# Tuning a helical minibinder against a Shigella EIIB protein

The starting design was a 63-residue minibinder that laid two helices against the EIIB component of the ascorbate-specific phosphotransferase system (PTS) of Shigella flexneri. All structures and effects on binding described here were computed, not measured.

Target sequence: MTVRILAVCGNGQGSSMIMKMKVDQFLTQSNIDHTVNSCAVGEYKSELSGADIIIASTHIAGEITVTGNKYVVGVRNMLSPADFGPKLLEVIKAHFPQDVK

Starting binder: SNSVSEAEFNRLFQEVSNQIDRLYAESKRAERAAGGRDEDAIDAAMWRKVQRAIAEFFRKISQ

Predicted structure:
């Protein structure tokens, strides 16, 4: 089992690559079995089926609706592990404990 | 495309990552100093600095 993270970014591909790399690094260091993908705000609906946790800035997260066993995490700074990290771990440990190594 | 070595890419990524972390910490300090007011303006100023740092990173790895 692997928790699938979708990072929804309102910015260009440069910041989405940095964000994806920082989230990947954080989850690897946290011993979480995971994958990370990113997409632009206009593309997220087509990506929802492949995601368990959707992470986005607070404003964008408020516009995302999910169903089933999926979770939306709104963060202030998508590029700061100090901000996104605890919120990601909280959801993963609560709802995807099987992917904690 | 990337013309720099893997080692240099990793060094540059760690540099920009650390810079972004410092900018975030600076932004949090500014918010505390303002008593939580002006949160959106402080975030916008931080984001402009972050975007410049990211642009610089991509310029460096394209050498």
């Amino acid at each position: 089992m692997t928790v699938r993270i979708l990072a929804v970014c309102g910015n260009g591909q440069g910041s989405s690559m940095i964000m994806k790399m920082k989230v990947d690094q954080f989850l690897t260091q946290s011993n979480i079995d995971h994958t990370v993908n990113s997409c632009a705000v206009g593309e997220y609906k087509s990506e929802l089926s492949g995601a368990d946790i959707i992470i986005a800035s607070t404003h964008i997260a408020g516009e995302i609706t999910v169903t089933g066993n999926k979770y939306v995490v709104g963060v202030r700074n998508m590029l700061s592990p100090a901000d996104f990290g605890p919120k990601l771990l909280e959801v993963i440990k609560a709802h995807f404990p099987q992917d904690v190594k | 495309s990337n013309s720099v070595s893997e080692a240099e890419f990793n060094r540059l990524f760690q540099e920009v990552s650390n810079q972004i972390d410092r900018l975030y910490a600076e932004s949090k300090r500014a918010e505390r100093a303002a008593g939580g007011r002006d949160e959106d303006a402080i975030d916008a100023a931080m984001w402009r600095k972050v975007q410049r740092a990211i642009a610089e990173f991509f310029r460096k790895i394209s050498q």

The binder's first helix set Phe9 against target Met21, and Phe13 against target Ile18, Met21 and Lys22. Further along, binder Ser17 and Asp21 made polar contacts with that lysine, while Ile20 and Tyr24 rested on the target loop around Leu79. From the second helix, Trp47 also met target Leu79, and Ile54, Phe57 and Phe58 covered a patch running from target Gly14 to Ile18. At one edge, binder Glu31, Glu39 and Asp43 formed salt bridges with target Arg76.

Each step made one substitution in the binder and compared the result with the incumbent, the best design up to that point.

## The Ile18 patch and its surroundings

In step 1, F57K was predicted to bind far more weakly than the starting design. Binder Phe57, on the second helix, had packed against target Ile18, and with lysine there no reliable complex could be modelled. A flexible, charged side chain is probably a poor cover for a hydrophobic surface. The starting design remained the incumbent.

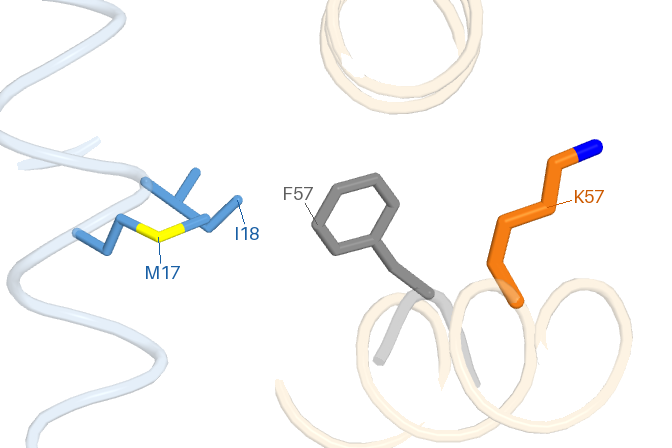
F57K near target Met17 and Ile18, overlaid on the earlier pose, with the old side chain in gray, the new one in orange and target residues in blue. Each close-up shows one of several predicted models, with close polar atoms joined by dashes; some don't hold up in repeat predictions, and the text doesn't count them.

Step 2, E56D, left predicted affinity about the same. Neither glutamate nor aspartate at this second-helix position kept in contact with the target, so shortening the side chain while retaining its charge had little to disturb. It was not adopted.

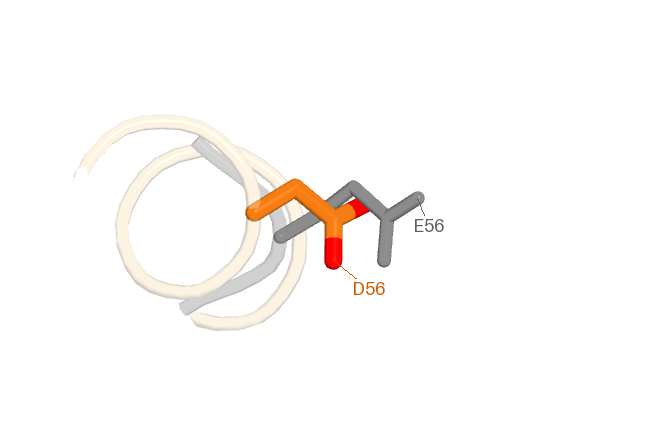
E56D, with no target residue close enough to be drawn.

I20W, in step 3, was computed to be strongly unfavorable and was discarded. Binder Ile20 had fitted against target Leu79, whereas the tryptophan variant had no dependable binding pose. Both side chains are hydrophobic, which suggests that shape mattered and that the large indole ring did not suit the available space.

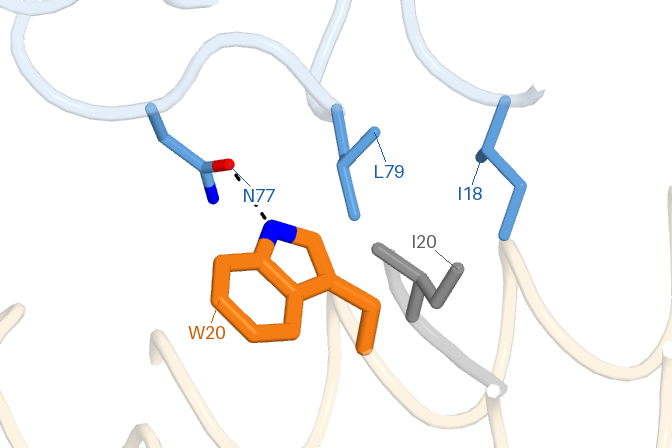
I20W beside target Ile18, Asn77 and Leu79.

Predicted affinity fell sharply with S17G in step 4, so the serine stayed. Binder Ser17 had formed a hydrogen bond with target Lys22, and the glycine variant could not be placed with confidence. Glycine removes the hydroxyl and also tends to destabilize helices; either effect could have contributed.

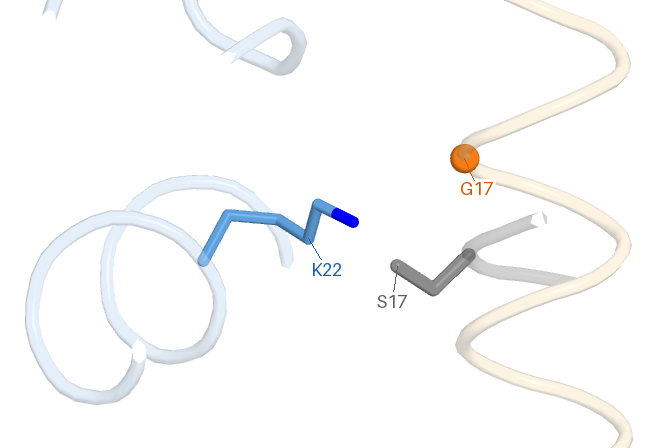
S17G next to target Lys22.

Step 5 tried F57L, which underperformed badly in silico and was set aside. The packing of binder Phe57 on target Ile18 gave way to an uncertain pose, as it had with lysine. Since leucine is nonpolar too, hydrophobicity alone seemed insufficient, and the reach or flat face of the aromatic ring may have been needed.

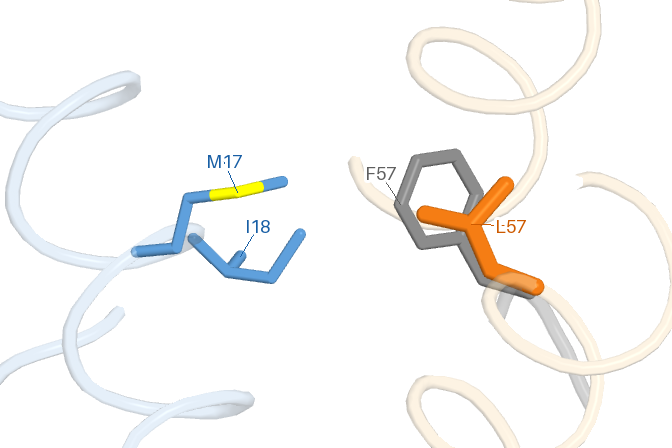
F57L overlaid on the earlier pose, with target Met17 and Ile18.

## The Lys22 side and the loop around Leu79

At step 6, Y24K was expected to hurt binding severely. Binder Tyr24, on the first helix, had lain across target Asn77, Ser80 and Asp83. Lysine could in principle pair with the aspartate, but no credible complex emerged. A thin chain probably could not replace the ring's broad contact with the loop, and tyrosine was retained.

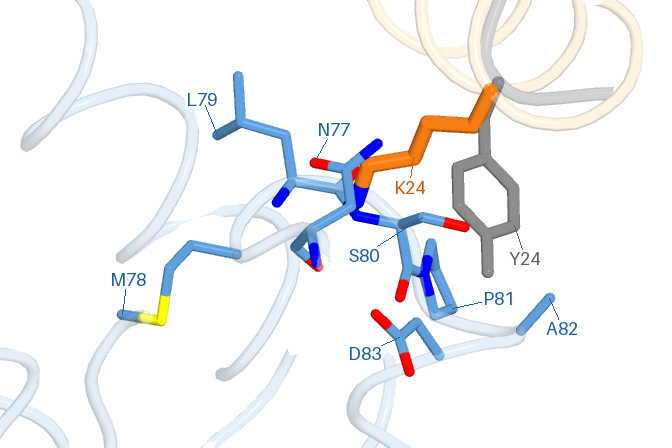
Y24K overlaid on the earlier pose, beside the target stretch from Asn77 to Asp83.

The D21Y variant of step 7 was predicted to bind much more weakly, leaving the starting design in place. Binder Asp21 had made a salt bridge with target Lys22; with tyrosine, the binding arrangement became uncertain. The substitution took away the lysine's negatively charged partner, a plausible cause, although it also added considerable bulk.

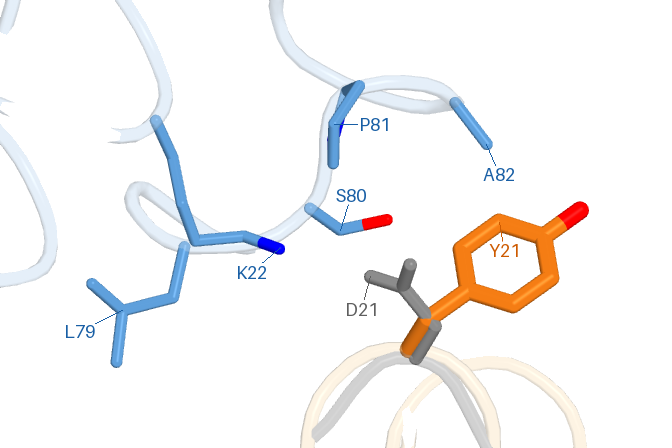
D21Y overlaid on the earlier pose, near target Lys22 and residues Leu79 to Ala82.

## The Arg76 edge and the periphery

With K28R in step 8, predicted affinity increased, and this variant became the incumbent. Binder Lys28, on the first helix, had made no lasting contact with the target, whereas arginine packed against target Arg76. That brought like charges together, which would ordinarily be a cost. However, the flat guanidinium groups of arginines can stack, and nearby acidic binder residues may have softened the repulsion. The added packing offers a possible explanation, though not a certain one.

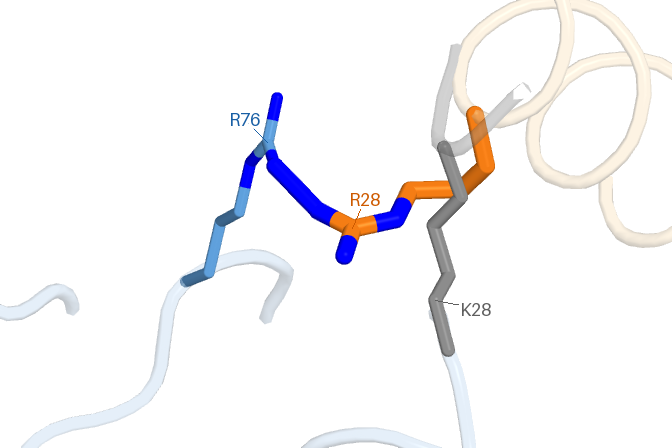
K28R alongside target Arg76.

Step 9, R32E, performed about as well in silico as the new incumbent and was not kept. This first-helix position had no consistent contact with the target as either arginine or glutamate, which probably explains why even a charge reversal made so little difference.

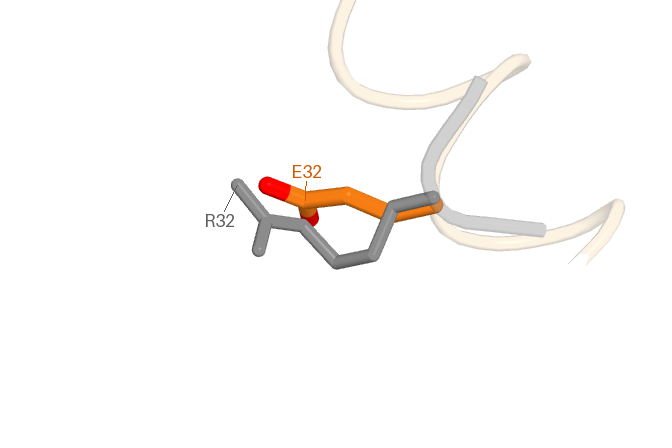
R32E, with no target residue near enough to appear.

Q51I was likewise computed to be roughly neutral in step 10. Binder Gln51, on the second helix, had only grazed target Gln13, and isoleucine found no steady partner. The glutamine's contact appeared dispensable, and the added hydrophobic surface went unused. The incumbent was unchanged.

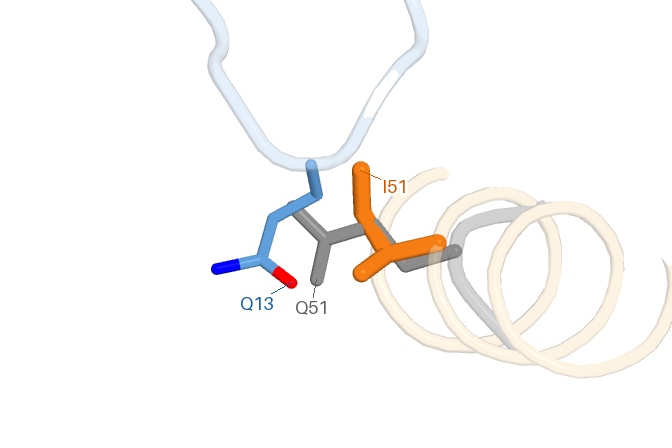
Q51I near target Gln13.

In step 11, E39A outperformed the incumbent in silico and was carried forward together with K28R. Binder Glu39, on the second helix, had packed against target Arg76 and formed a salt bridge with it, while alanine no longer engaged the target. The contacts therefore do not explain the gain. Exposed salt bridges often contribute little, because both partners must give up favorable interactions with water, and alanine is a good helix former, but these remain only possible reasons.

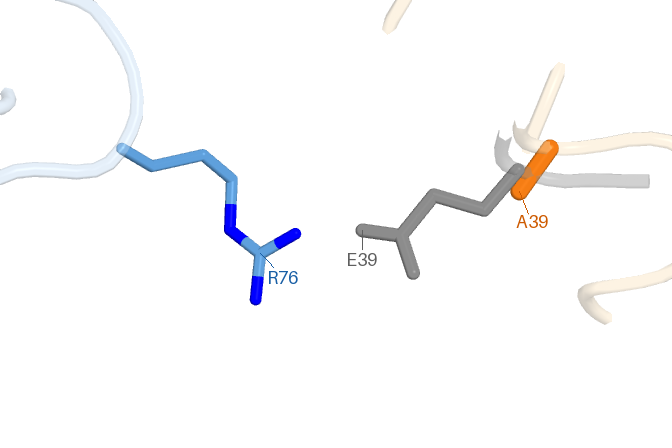
E39A near target Arg76.

## The target helix from Ser15 to Lys22 and its flanks

Step 12 repeated F57L on the updated incumbent, and again it was computed to be highly unfavorable. Binder Phe57 had still been resting on target Ile18, and the leucine variant again lacked a trustworthy pose. The gains at the Arg76 edge apparently could not compensate for losing the ring, so phenylalanine stayed.

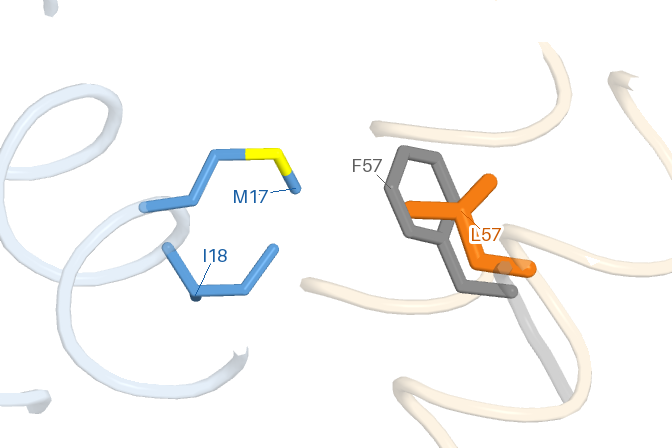
F57L with target Met17 and Ile18.

Predicted affinity hardly moved with F58M in step 13. Methionine packed against target Gly14 and Met17, just as binder Phe58 had. Unlike its neighbor at position 57, this site accepted a nonaromatic replacement, perhaps because a long, flexible hydrophobic chain could cover the same surface. With no clear gain, the substitution was not adopted.

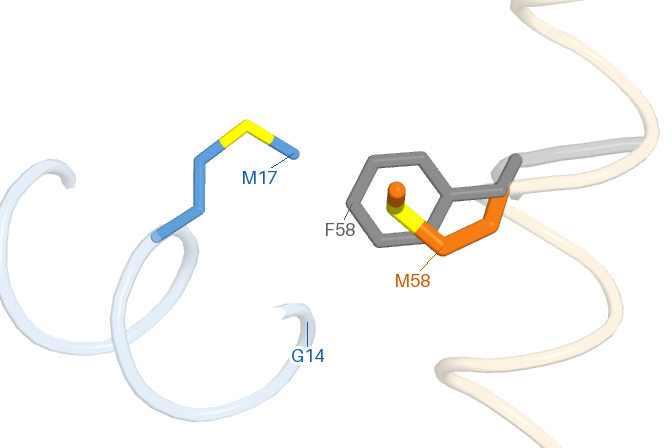
F58M against target Gly14 and Met17.

D21S, in step 14, caused a steep decrease in predicted affinity and was rejected. The salt bridge from binder Asp21 to target Lys22 was no longer possible, and no convincing pose was found. Small, polar serine had now fared as poorly as bulky tyrosine, pointing to loss of the negative charge as the likely common cause.

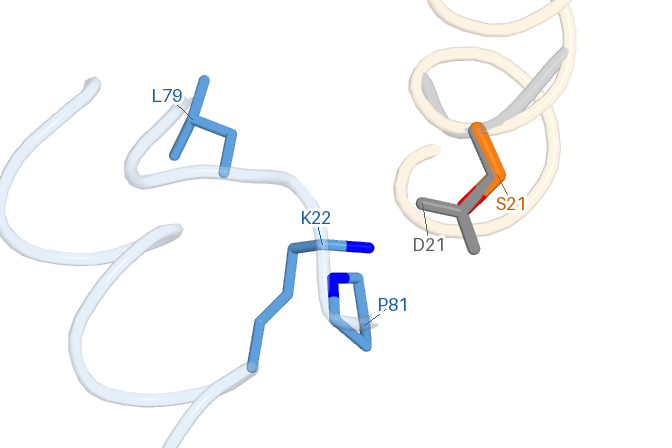
D21S overlaid on the earlier pose, with target Lys22, Leu79 and Pro81.

In step 15, I54V was predicted to bind far more weakly, despite removing only one carbon. In the incumbent, binder Ile54 sat against target Gly14, Ser15 and Ile18; the valine variant could not be positioned reliably. Isoleucine's extra reach probably completed a close fit against this patch, and it was retained.

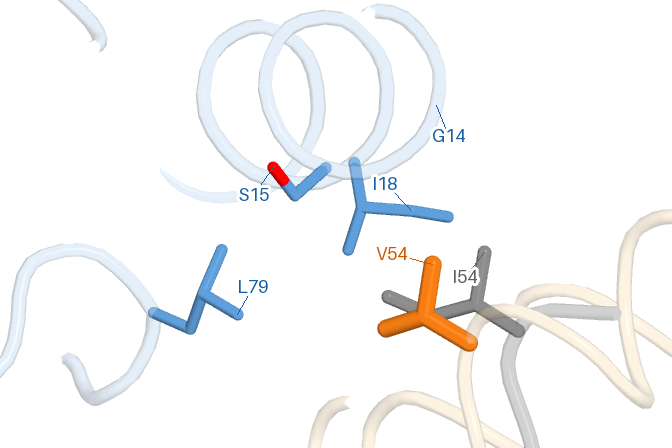
I54V among target Gly14, Ser15, Ile18 and Leu79.

The same trimming on the first helix, I20V in step 16, also underperformed by a wide margin in silico and was dropped. Binder Ile20 had packed on target Leu79, but valine left the pose in doubt. Taken with the earlier tryptophan, this suggested a narrow size preference, with isoleucine long enough to meet the leucine without crowding it.

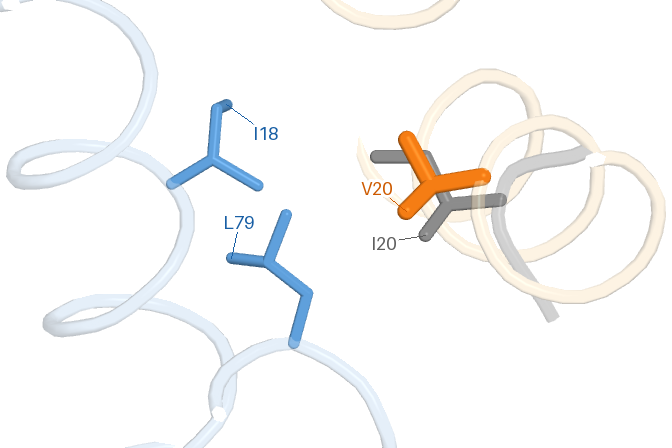
I20V beside target Ile18 and Leu79.

## The Arg76 and Asn77 loop

R28E was expected to hurt binding greatly in step 17, and arginine was kept. In this incumbent, binder Arg28 only brushed target Asp83, and the glutamate variant yielded no well-defined complex. So light a contact does not account for so large a loss. Glutamate might have complemented target Arg76, but repulsion from target Asp83 or acidic binder neighbors may have mattered more, consistent with both lysine and arginine being accommodated here.

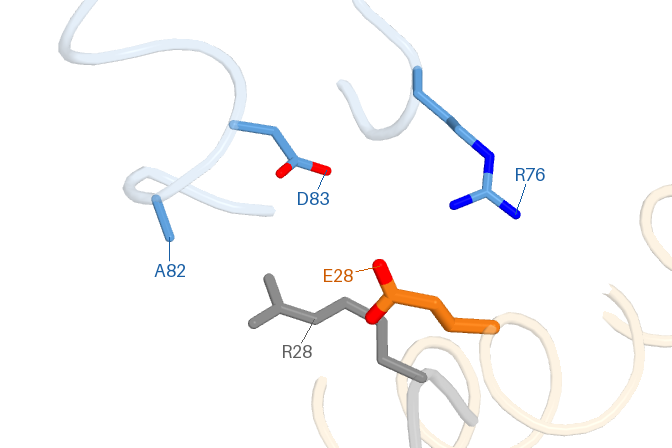
R28E near target Arg76, Ala82 and Asp83.

Step 18, M46Y, was predicted to bind more tightly and became the incumbent. Binder Met46, on the second helix, had no stable contact with the target. Tyrosine both packed against target Asn77 and formed a hydrogen bond with it, and elsewhere binder Ser17 gained packing against target Lys22. A rigid ring tipped with a hydroxyl suits a polar loop residue, and probably helped by extending the interface.

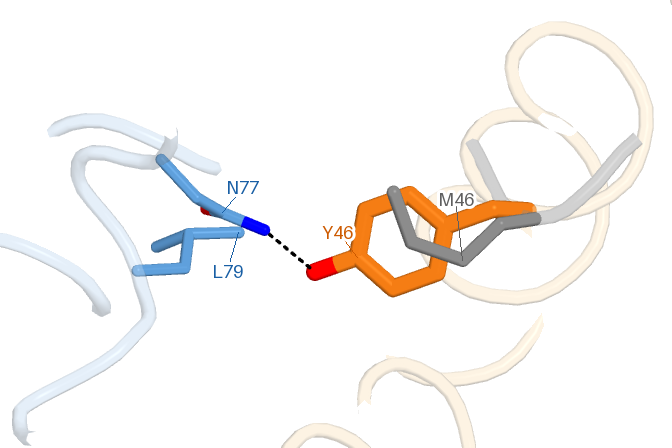
M46Y beside target Asn77 and Leu79.

## What the target favors

The best design overall combined K28R, E39A and M46Y. It far outperformed the starting design in silico, and its interface was modelled with confidence.

Final binder: SNSVSEAEFNRLFQEVSNQIDRLYAESRRAERAAGGRDADAIDAAYWRKVQRAIAEFFRKISQ

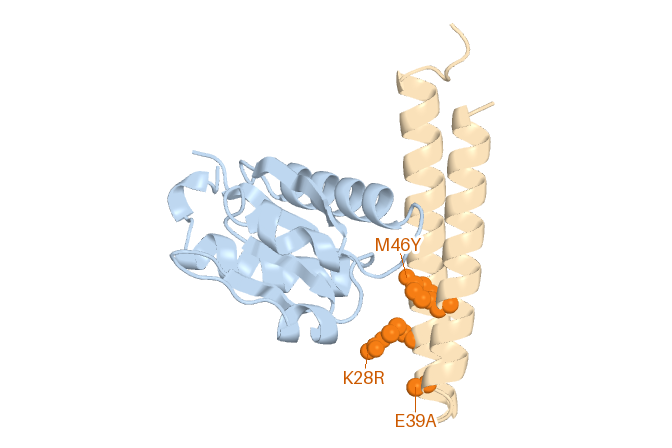
The whole final complex, with the target in pale blue, the binder in pale orange and the side chains that differ from the start as orange spheres.

The predictions favored closely fitted hydrophobic side chains around target Ile18 and Leu79: phenylalanine at binder position 57 and isoleucine at positions 20 and 54. Position 58 accepted either phenylalanine or methionine. Binder Phe9, Phe13 and Trp47 also packed into the interface, and Gln14 formed a hydrogen bond with target Gln25 in the final model, but none of these was varied.

At target Lys22, the predictions favored polar partners, with binder Asp21 supplying a negative charge and Ser17 a hydrogen bond. Along the target stretch from Asn77 to Asp83, they favored tyrosines at binder positions 24 and 46, each combining packing with a hydrogen bond in the final model. Near target Arg76, simple charge matching was a poor guide: arginine did best at binder position 28, and alanine was preferred to glutamate at 39.

By these predictions, the changes to avoid were shrinking either isoleucine, enlarging Ile20 to tryptophan, giving up the rings at 24 or 57, removing the polar partners of target Lys22, and placing an acid at 28. The substitutions tried at the peripheral binder positions 32, 51 and 56 made little computed difference.